Scientist: How does a small protein grip a surface that mixes water-loving carboxylates with greasy aromatic rings? That is the problem at this site on a bacterial DSP-PTPase phosphatase fused to NAD+ kinase domain-containing protein.

The target sequence is: MLNQIKNYVQLTPTIGTSGQPTADQFSVIADAGYQSIINLAMPDSDYAIATEGSIVTTLGMAYIHIPVPFEQPTAQHLKIFIQVMDAFADRNVWVHCAANYRVSAFLYHYRQLRQGCSAQVARSPMFERWKPDDVWQAFLDLEHHKLGLDHA

The starting 69-residue minibinder is: SLAGMSIAQLVERYFYLRRRLRRAFEAAGGGPATEQDEMKISYRLNVLFRSRLSPATYRELMAEVKERL

Here is the predicted structure of the unmutated complex.
């Protein structure tokens, strides 16, 4: 069941989000029809799975790892993330980190820039449970025109 | 110095520092450490130990630490 995955939020019909899945839970994600996994967690986080990429790709999904240090998210991390999401725009995409905090912050920007959401609509339900600190509030406040992204 | 310690000593040092950091976050926040606090604690410890140890020793330390988390 997808709802057993840590801090699961179905953010849109095609974008599933969570904290760190267990090794066995990637098969549940694949069986639900997801075509890619994007991981934003550091490879040495407490619950990181060293063989995650091998597990995911053996199940037939694409695997993209964009490690974001929890205390140092940057505009360049965000730019890369948006470009990767663009490659999967018409597909079912699963995005996870350790607790769905980084993912929620990154998708807040993606949904405004690419899906036409207002800032209010772009907020994940995770913001009811997570109170961003100063570092993450600064990241949430990044100005989109400074990212240097071309419009689709 | 961390470089001179055995793996067993490094594990003990890691969890000592983890508890000390947790106490500091709890004192500042006035309650139990939040999940965000624990993520900061873990990240800062990883930076510290990775910067002071060889990659091989760091990987061995983290394998032992993960068994106890």
């Amino acid at each position: 069941m997808l709802n057993q995955i840590k801090n699961y939020v179905q953010l849109t019909p095609t974008i599933g989000t969570s904290g760190q899945p267990t090794a066995d839970q990637f098969s549940v994600i694949a069986d639900a029809g997801y075509q890619s996994i994007i991981n934003l967690a550091m490879p040495d986080s407490d619950y990181a799975i060293a063989t995650e990429g091998s597990i995911v790709t053996t199940l037939g999904m694409a695997y993209i790892h964009i490690p974001v240090p929890f205390e140092q998210p940057t505009a360049q991390h965000l730019k890369i993330f948006i470009q990767v999401m663009d490659a999967f725009a018409d597909r079912n995409v699963w995005v996870h980190c350790a607790a769905n905090y980084r993912v929620s912050a990154f998708l807040y920007h993606y949904r405004q820039l690419r899906q036409g959401c207002s800032a209010q609509v772009a907020r994940s339900p995770m913001f009811e449970r997570w109170k961003p600190d100063d570092v993450w509030q600064a990241f949430l406040d990044l100005e989109h025109h400074k990212l240097g992204l071309d419009h689709a | 110095s961390l470089a001179g310690m055995s793996i067993a000593q490094l594990v003990e040092r890691y969890f000592y520092l983890r508890r000390r950091l947790r106490r500091a976050f709890e004192a500042a926040g006035g309650g139990p450490a939040t999940e965000q606090d624990e993520m900061k604690i873990s990240y800062r410890l990883n930076v510290l130990f990775r910067s002071r140890l060889s990659p091989a020793t760091y990987r061995e330390l983290m394998a032992e630490v993960k068994e106890r988390l």

Colleague: The structures and effects we discuss are a model's predictions, plausible but unverified by measurement. Each variant is compared with the baseline, the best design so far.

Scientist: Binder Tyr43, in helix 2, rests against target Pro69 and Glu71. Does Y43H tighten or loosen the modelled complex?

Colleague: It loosens it greatly, and no reliable pose emerges. Perhaps the smaller, more polar ring covers that loop poorly.

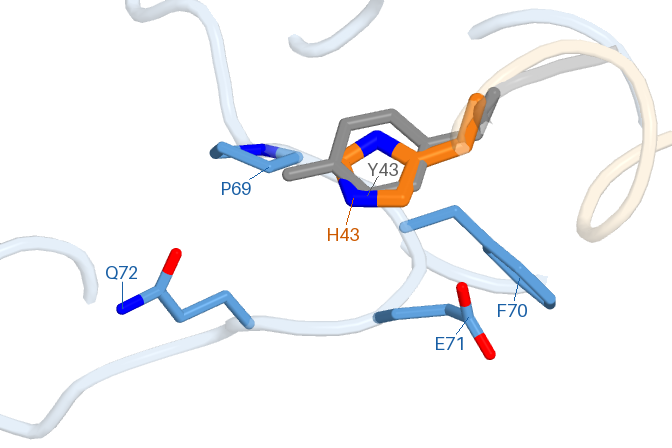
Y43H is shown with the old side chain gray, the new one orange, and target Pro69, Phe70, Glu71 and Gln72 blue. Only one of the repeated predictions is pictured each time, with dashes for its possible hydrogen bonds; the text goes by what most predictions agree on, which may be fewer bonds.

Scientist: Next door, binder Arg44 forms a salt bridge with target Glu71. Would R44N bind better or worse than the baseline?

Colleague: Far worse, the model predicts, and its placement is uncertain. Short, neutral asparagine presumably cannot replace the charge pair.

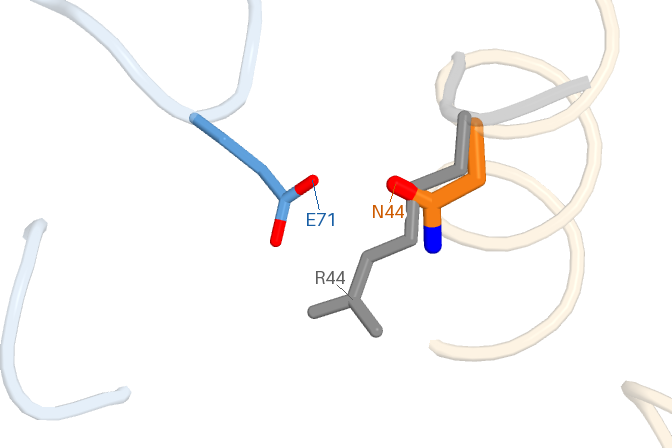
R44N is overlaid on the earlier pose, beside target Glu71.

Scientist: In helix 2, binder Glu35 contacts target Lys6 and Tyr101, while binder Gln36 touches target Phe70 and hydrogen-bonds to Trp130 and the Lys131 and Asp133 backbone. Is binding gained or reduced with E35L plus Q36M?

Colleague: Predicted binding is reduced. The pose changes, leaving Leu35 against target Pro43 and Asp44, and Met36 without a lasting partner. The lost polar bonds may help position the binder, but the edits can't be separated.

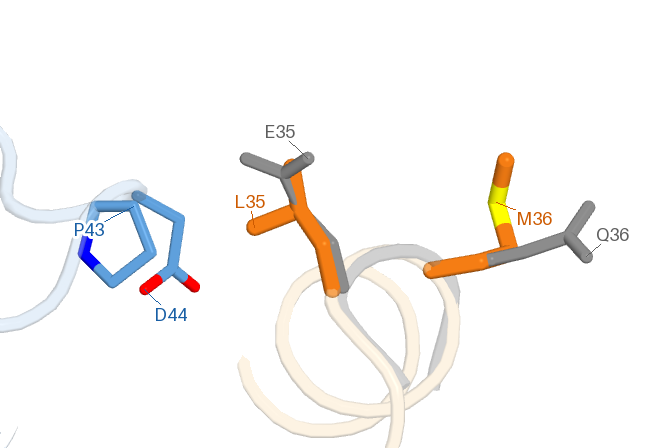
E35L and Q36M appear with target Pro43 and Asp44, the old binder overlaid on the new pose.

Scientist: Binder Leu21, in helix 1, has no stable target contact, and Lys66, in helix 3, hydrogen-bonds to target Ala48's backbone. Would L21M with K66R outcompete the baseline?

Colleague: Yes, it is predicted to, and it becomes the baseline. Met21 also lacks a partner, while Arg66 bonds to the backbone of target Pro43, Asp44 and Ser45. Arginine's several donors may explain the gain, though neither edit is isolated.

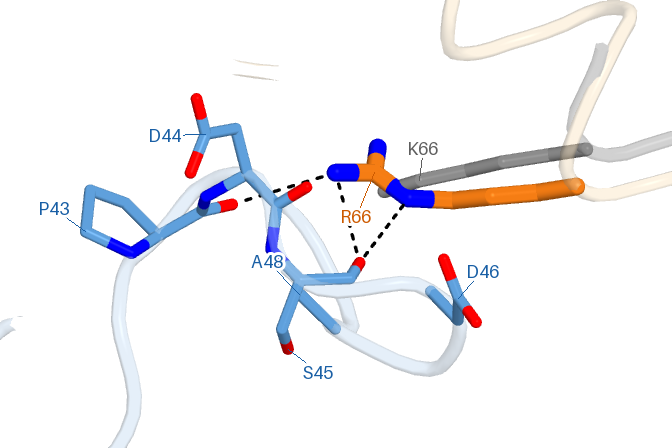
K66R is shown with target Pro43, Asp44, Ser45, Asp46 and Ala48.

Scientist: Binder Arg18, in helix 1, pairs with target Asp46, and binder Tyr43 lies on target Pro69 and Glu71. What happens with R18A plus Y43F?

Colleague: Modelled binding deteriorates sharply. Ala18 holds nothing, and a different pose puts Phe43 against target Gln10, Pro13, Ala32, Tyr34 and Asn92. Losing the charge, the hydroxyl or both could be responsible.

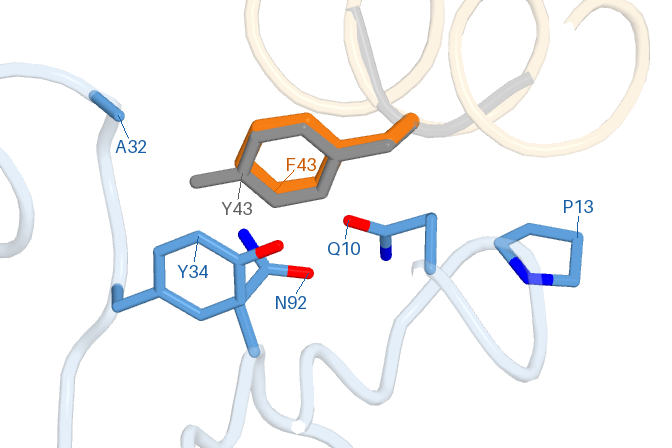
Y43F appears with target Gln10, Pro13, Ala32, Tyr34 and Asn92, the old binder overlaid on the new pose.

Scientist: Binder Gln36 makes its hydrogen bonds while nestled against target Phe70, Trp130 and Asp133. Evaluate Q36F: better binder, worse or equivalent?

Colleague: A better binder by prediction, so the edit is kept. Phe36 gives up those bonds but retains the packing and adds target Tyr101 and Trp136. This aromatic pocket seems to suit a ring better than an amide.

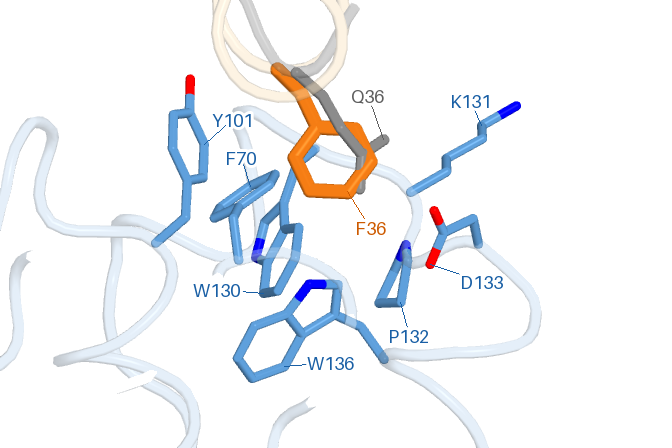
Q36F is shown among target Phe70, Tyr101, Trp130, Asp133 and Trp136.

Scientist: Binder Arg50, in helix 2, forms a salt bridge with target Asp44. Does R50H tighten or loosen the computed complex?

Colleague: It loosens it considerably. His50 still touches and hydrogen-bonds to Asp44, but binder Asn46 and Arg66 lose their bonds to that residue's backbone. Histidine is mostly neutral, so the missing charge probably matters.

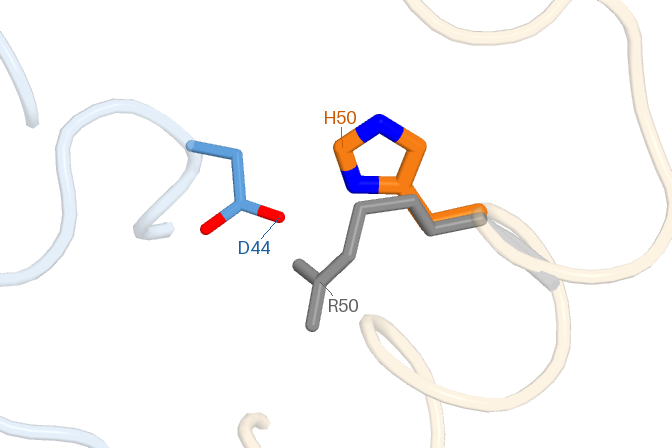
R50H is shown beside target Asp44.

Scientist: Binder Phe36 touches target Phe70, Tyr101, Trp130, Asp133 and Trp136. Would F36W bind better or worse?

Colleague: Far worse, in the model. Trp36 keeps the aromatic neighbours but loses Asp133. Binder Arg18, Met39 and Tyr43 also let go of target Asp46, Ala98 and Pro69, respectively, suggesting that the bulkier ring nudges the binder out of place.

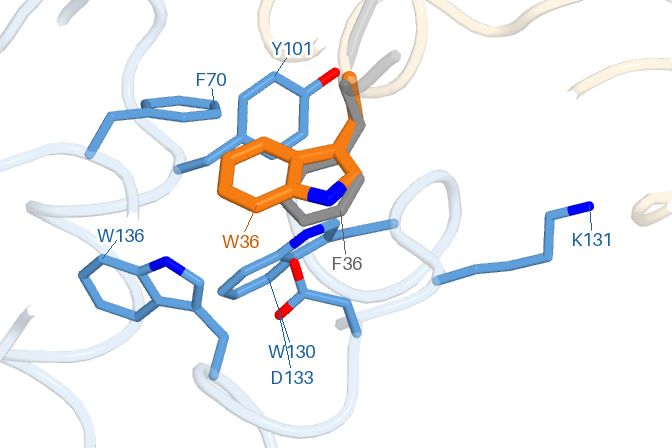
F36W is shown among target Phe70, Tyr101, Trp130, Asp133 and Trp136.

Scientist: Starting again from Phe36 in that pocket, is binding gained or reduced with F36Y?

Colleague: Neither; predicted binding is about level, and Phe36 stays. Tyr36 hydrogen-bonds to target Asp133 but leaves Tyr101, while binder Arg66 loses target Asp46. The gains and losses may cancel.

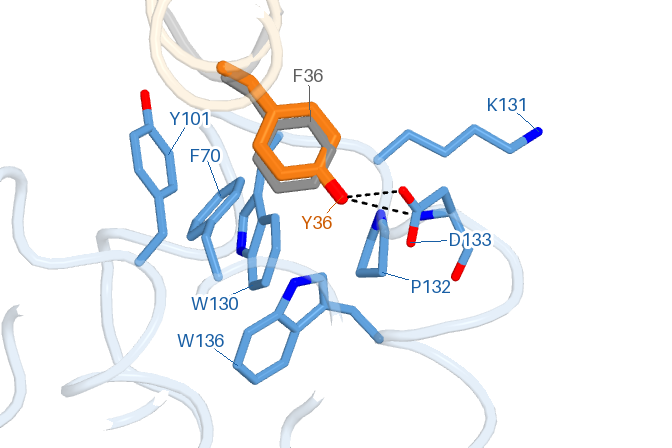
F36Y is shown among target Phe70, Tyr101, Trp130, Asp133 and Trp136.

Scientist: Binder Arg44 lies along target Glu71 as well as pairing with its charge. Would R44L outcompete the baseline?

Colleague: No, it is expected to lose badly. Leu44 makes no lasting contact, and binder Tyr43 slips off target Pro69. As with asparagine, the likely shortfall is in reach and positive charge.

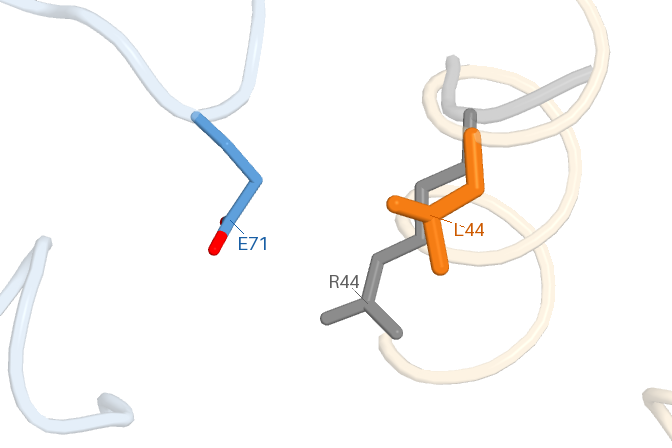
R44L is shown with target Glu71.

Scientist: Binder Tyr43 now covers target Pro69, Phe70 and Glu71. What happens with Y43F alone?

Colleague: Computed binding deteriorates, although Phe43 touches the same residues. The hydroxyl appears to help, but the contacts don't show how.

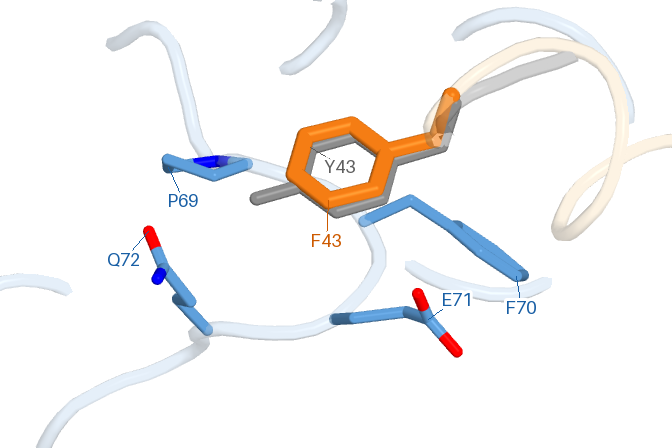
Y43F is shown with target Pro69, Phe70, Glu71 and Gln72.

Scientist: Binder Phe36 sits in the aromatic pocket, and Met39, a turn along helix 2, meets target Phe70, Ala98 and Tyr101. Is F36L with M39A a better, worse or equivalent binder?

Colleague: A much worse one in the prediction, with no dependable pose. Shrinking both side chains probably leaves too little nonpolar surface to bury, though neither edit can take sole blame.

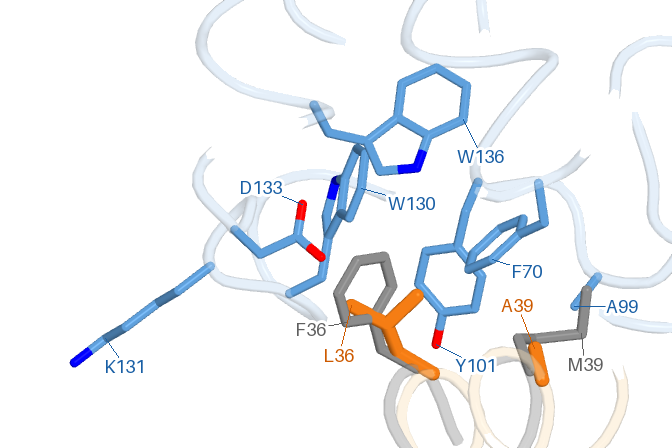
F36L and M39A are overlaid on the earlier pose, near target Phe70, Ala99, Tyr101, Trp130 and Trp136.

Scientist: Leu69, at the binder's tail, leans on target Asp46. Does L69R tighten or loosen the modelled complex?

Colleague: It loosens it. Arg69 adds a salt bridge to Asp46, but binder Arg66 stops packing there. The arginines may crowd or repel each other.

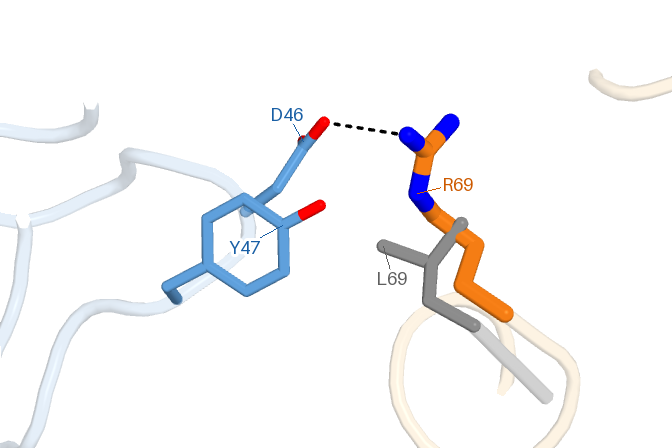
L69R is shown beside target Asp46 and Tyr47.

Scientist: Binder Arg44 pairs with target Glu71, while binder Tyr58, in helix 3, touches and hydrogen-bonds to target Asp44. Would R44E with Y58R bind better or worse?

Colleague: Far worse, as modelled. Arg58 forms a salt bridge with target Asp44, but binder Glu44 has no partner. Repulsion from Glu71 is plausible, and the loss fits the other Arg44 replacements. Y58R's own effect is unknown.

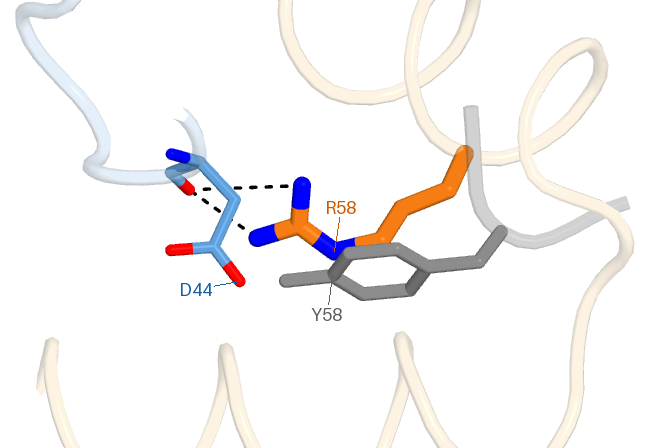
Y58R is shown beside target Asp44.

Scientist: Binder Met62, in helix 3, only grazes target Asp44 and Asp46. Is binding gained or reduced with M62K?

Colleague: Gained, the model predicts, and this becomes the baseline. Lys62 bonds to Asp44's backbone and forms a salt bridge with Asp46, while binder Arg66 shifts to target Tyr47 and Ala48. A flexible cation seems to put an underused position to work on this acidic loop.

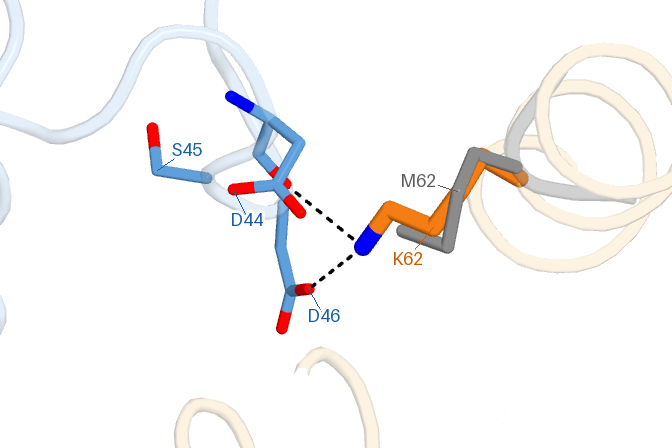
M62K is shown with target Asp44, Ser45 and Asp46.

Scientist: In helix 2, binder Lys40 lies on target Phe70 and pairs with Asp133, and binder Asn46 bonds to target Asp44's backbone. Would K40N with N46Y outcompete the baseline?

Colleague: No, it is predicted to lose heavily, and no trustworthy pose appears. The lost charge, the added bulk or both might be at fault.

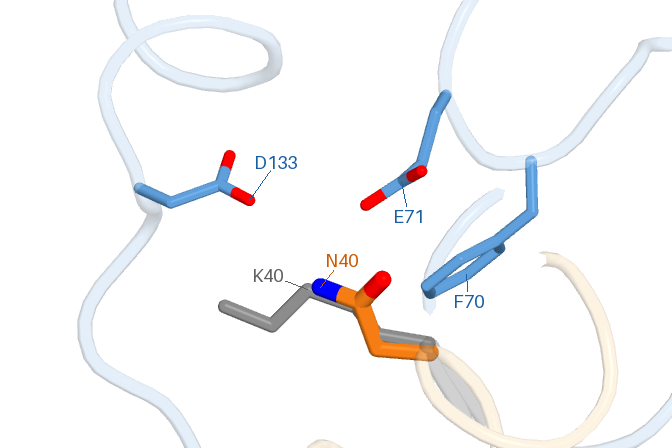
K40N is overlaid on the earlier pose, near target Phe70, Glu71 and Asp133.

Scientist: Binder Phe36 still contacts target Phe70, Tyr101, Trp130, Asp133 and Trp136. What happens with F36L alone?

Colleague: Predicted binding deteriorates. Leu36 no longer reaches Asp133 or Trp136, so being hydrophobic is apparently not enough without the ring's size and shape.

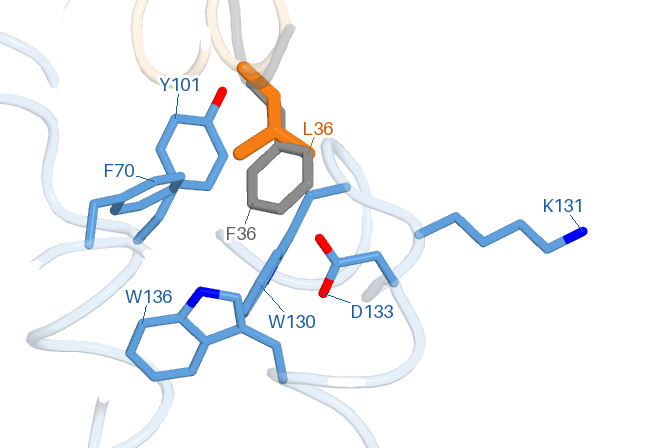
F36L is shown among target Phe70, Tyr101, Trp130, Asp133 and Trp136.

Scientist: Which design comes out best overall?

Colleague: The one carrying L21M, Q36F, M62K and K66R. It is predicted to bind far better than the start, with a confidently modelled interface.

Its sequence is: SLAGMSIAQLVERYFYLRRRMRRAFEAAGGGPATEFDEMKISYRLNVLFRSRLSPATYRELKAEVRERL

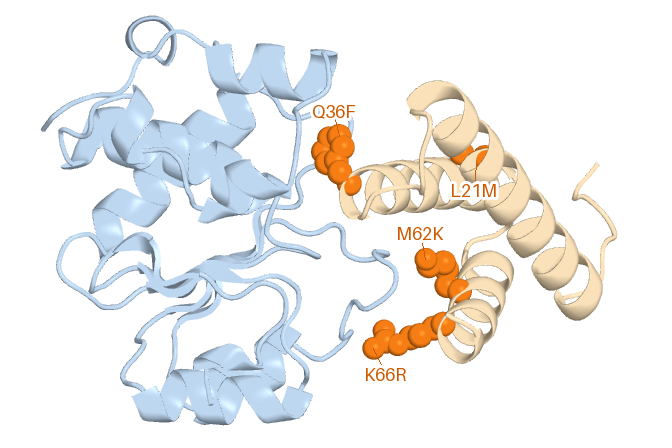
The final complex shows the target in pale blue and the binder in pale orange, with side chains that differ from the start as orange spheres.

Scientist: So what does this target want from a binder?

Colleague: The predictions favor a helix 2 that covers target Phe70 and its neighbours. Binder position 36 suits phenylalanine or tyrosine, with leucine apparently too small and tryptophan too large. Met39 extends the nonpolar patch, and Tyr43 does best with its hydroxyl.

Around that patch, they favor long, positive side chains: binder Arg44 for target Glu71, Arg50 for target Asp44, and Lys62 for target Asp46. Binder Arg18, Glu35 and Lys40 also form salt bridges, and Arg66 holds the target's backbone, though their individual worth isn't isolated. The models argue against removing the charge at binder position 44 or 50, shrinking the pocket's partners, or assuming that every added salt bridge helps, since arginine at position 69 makes one and still fares worse.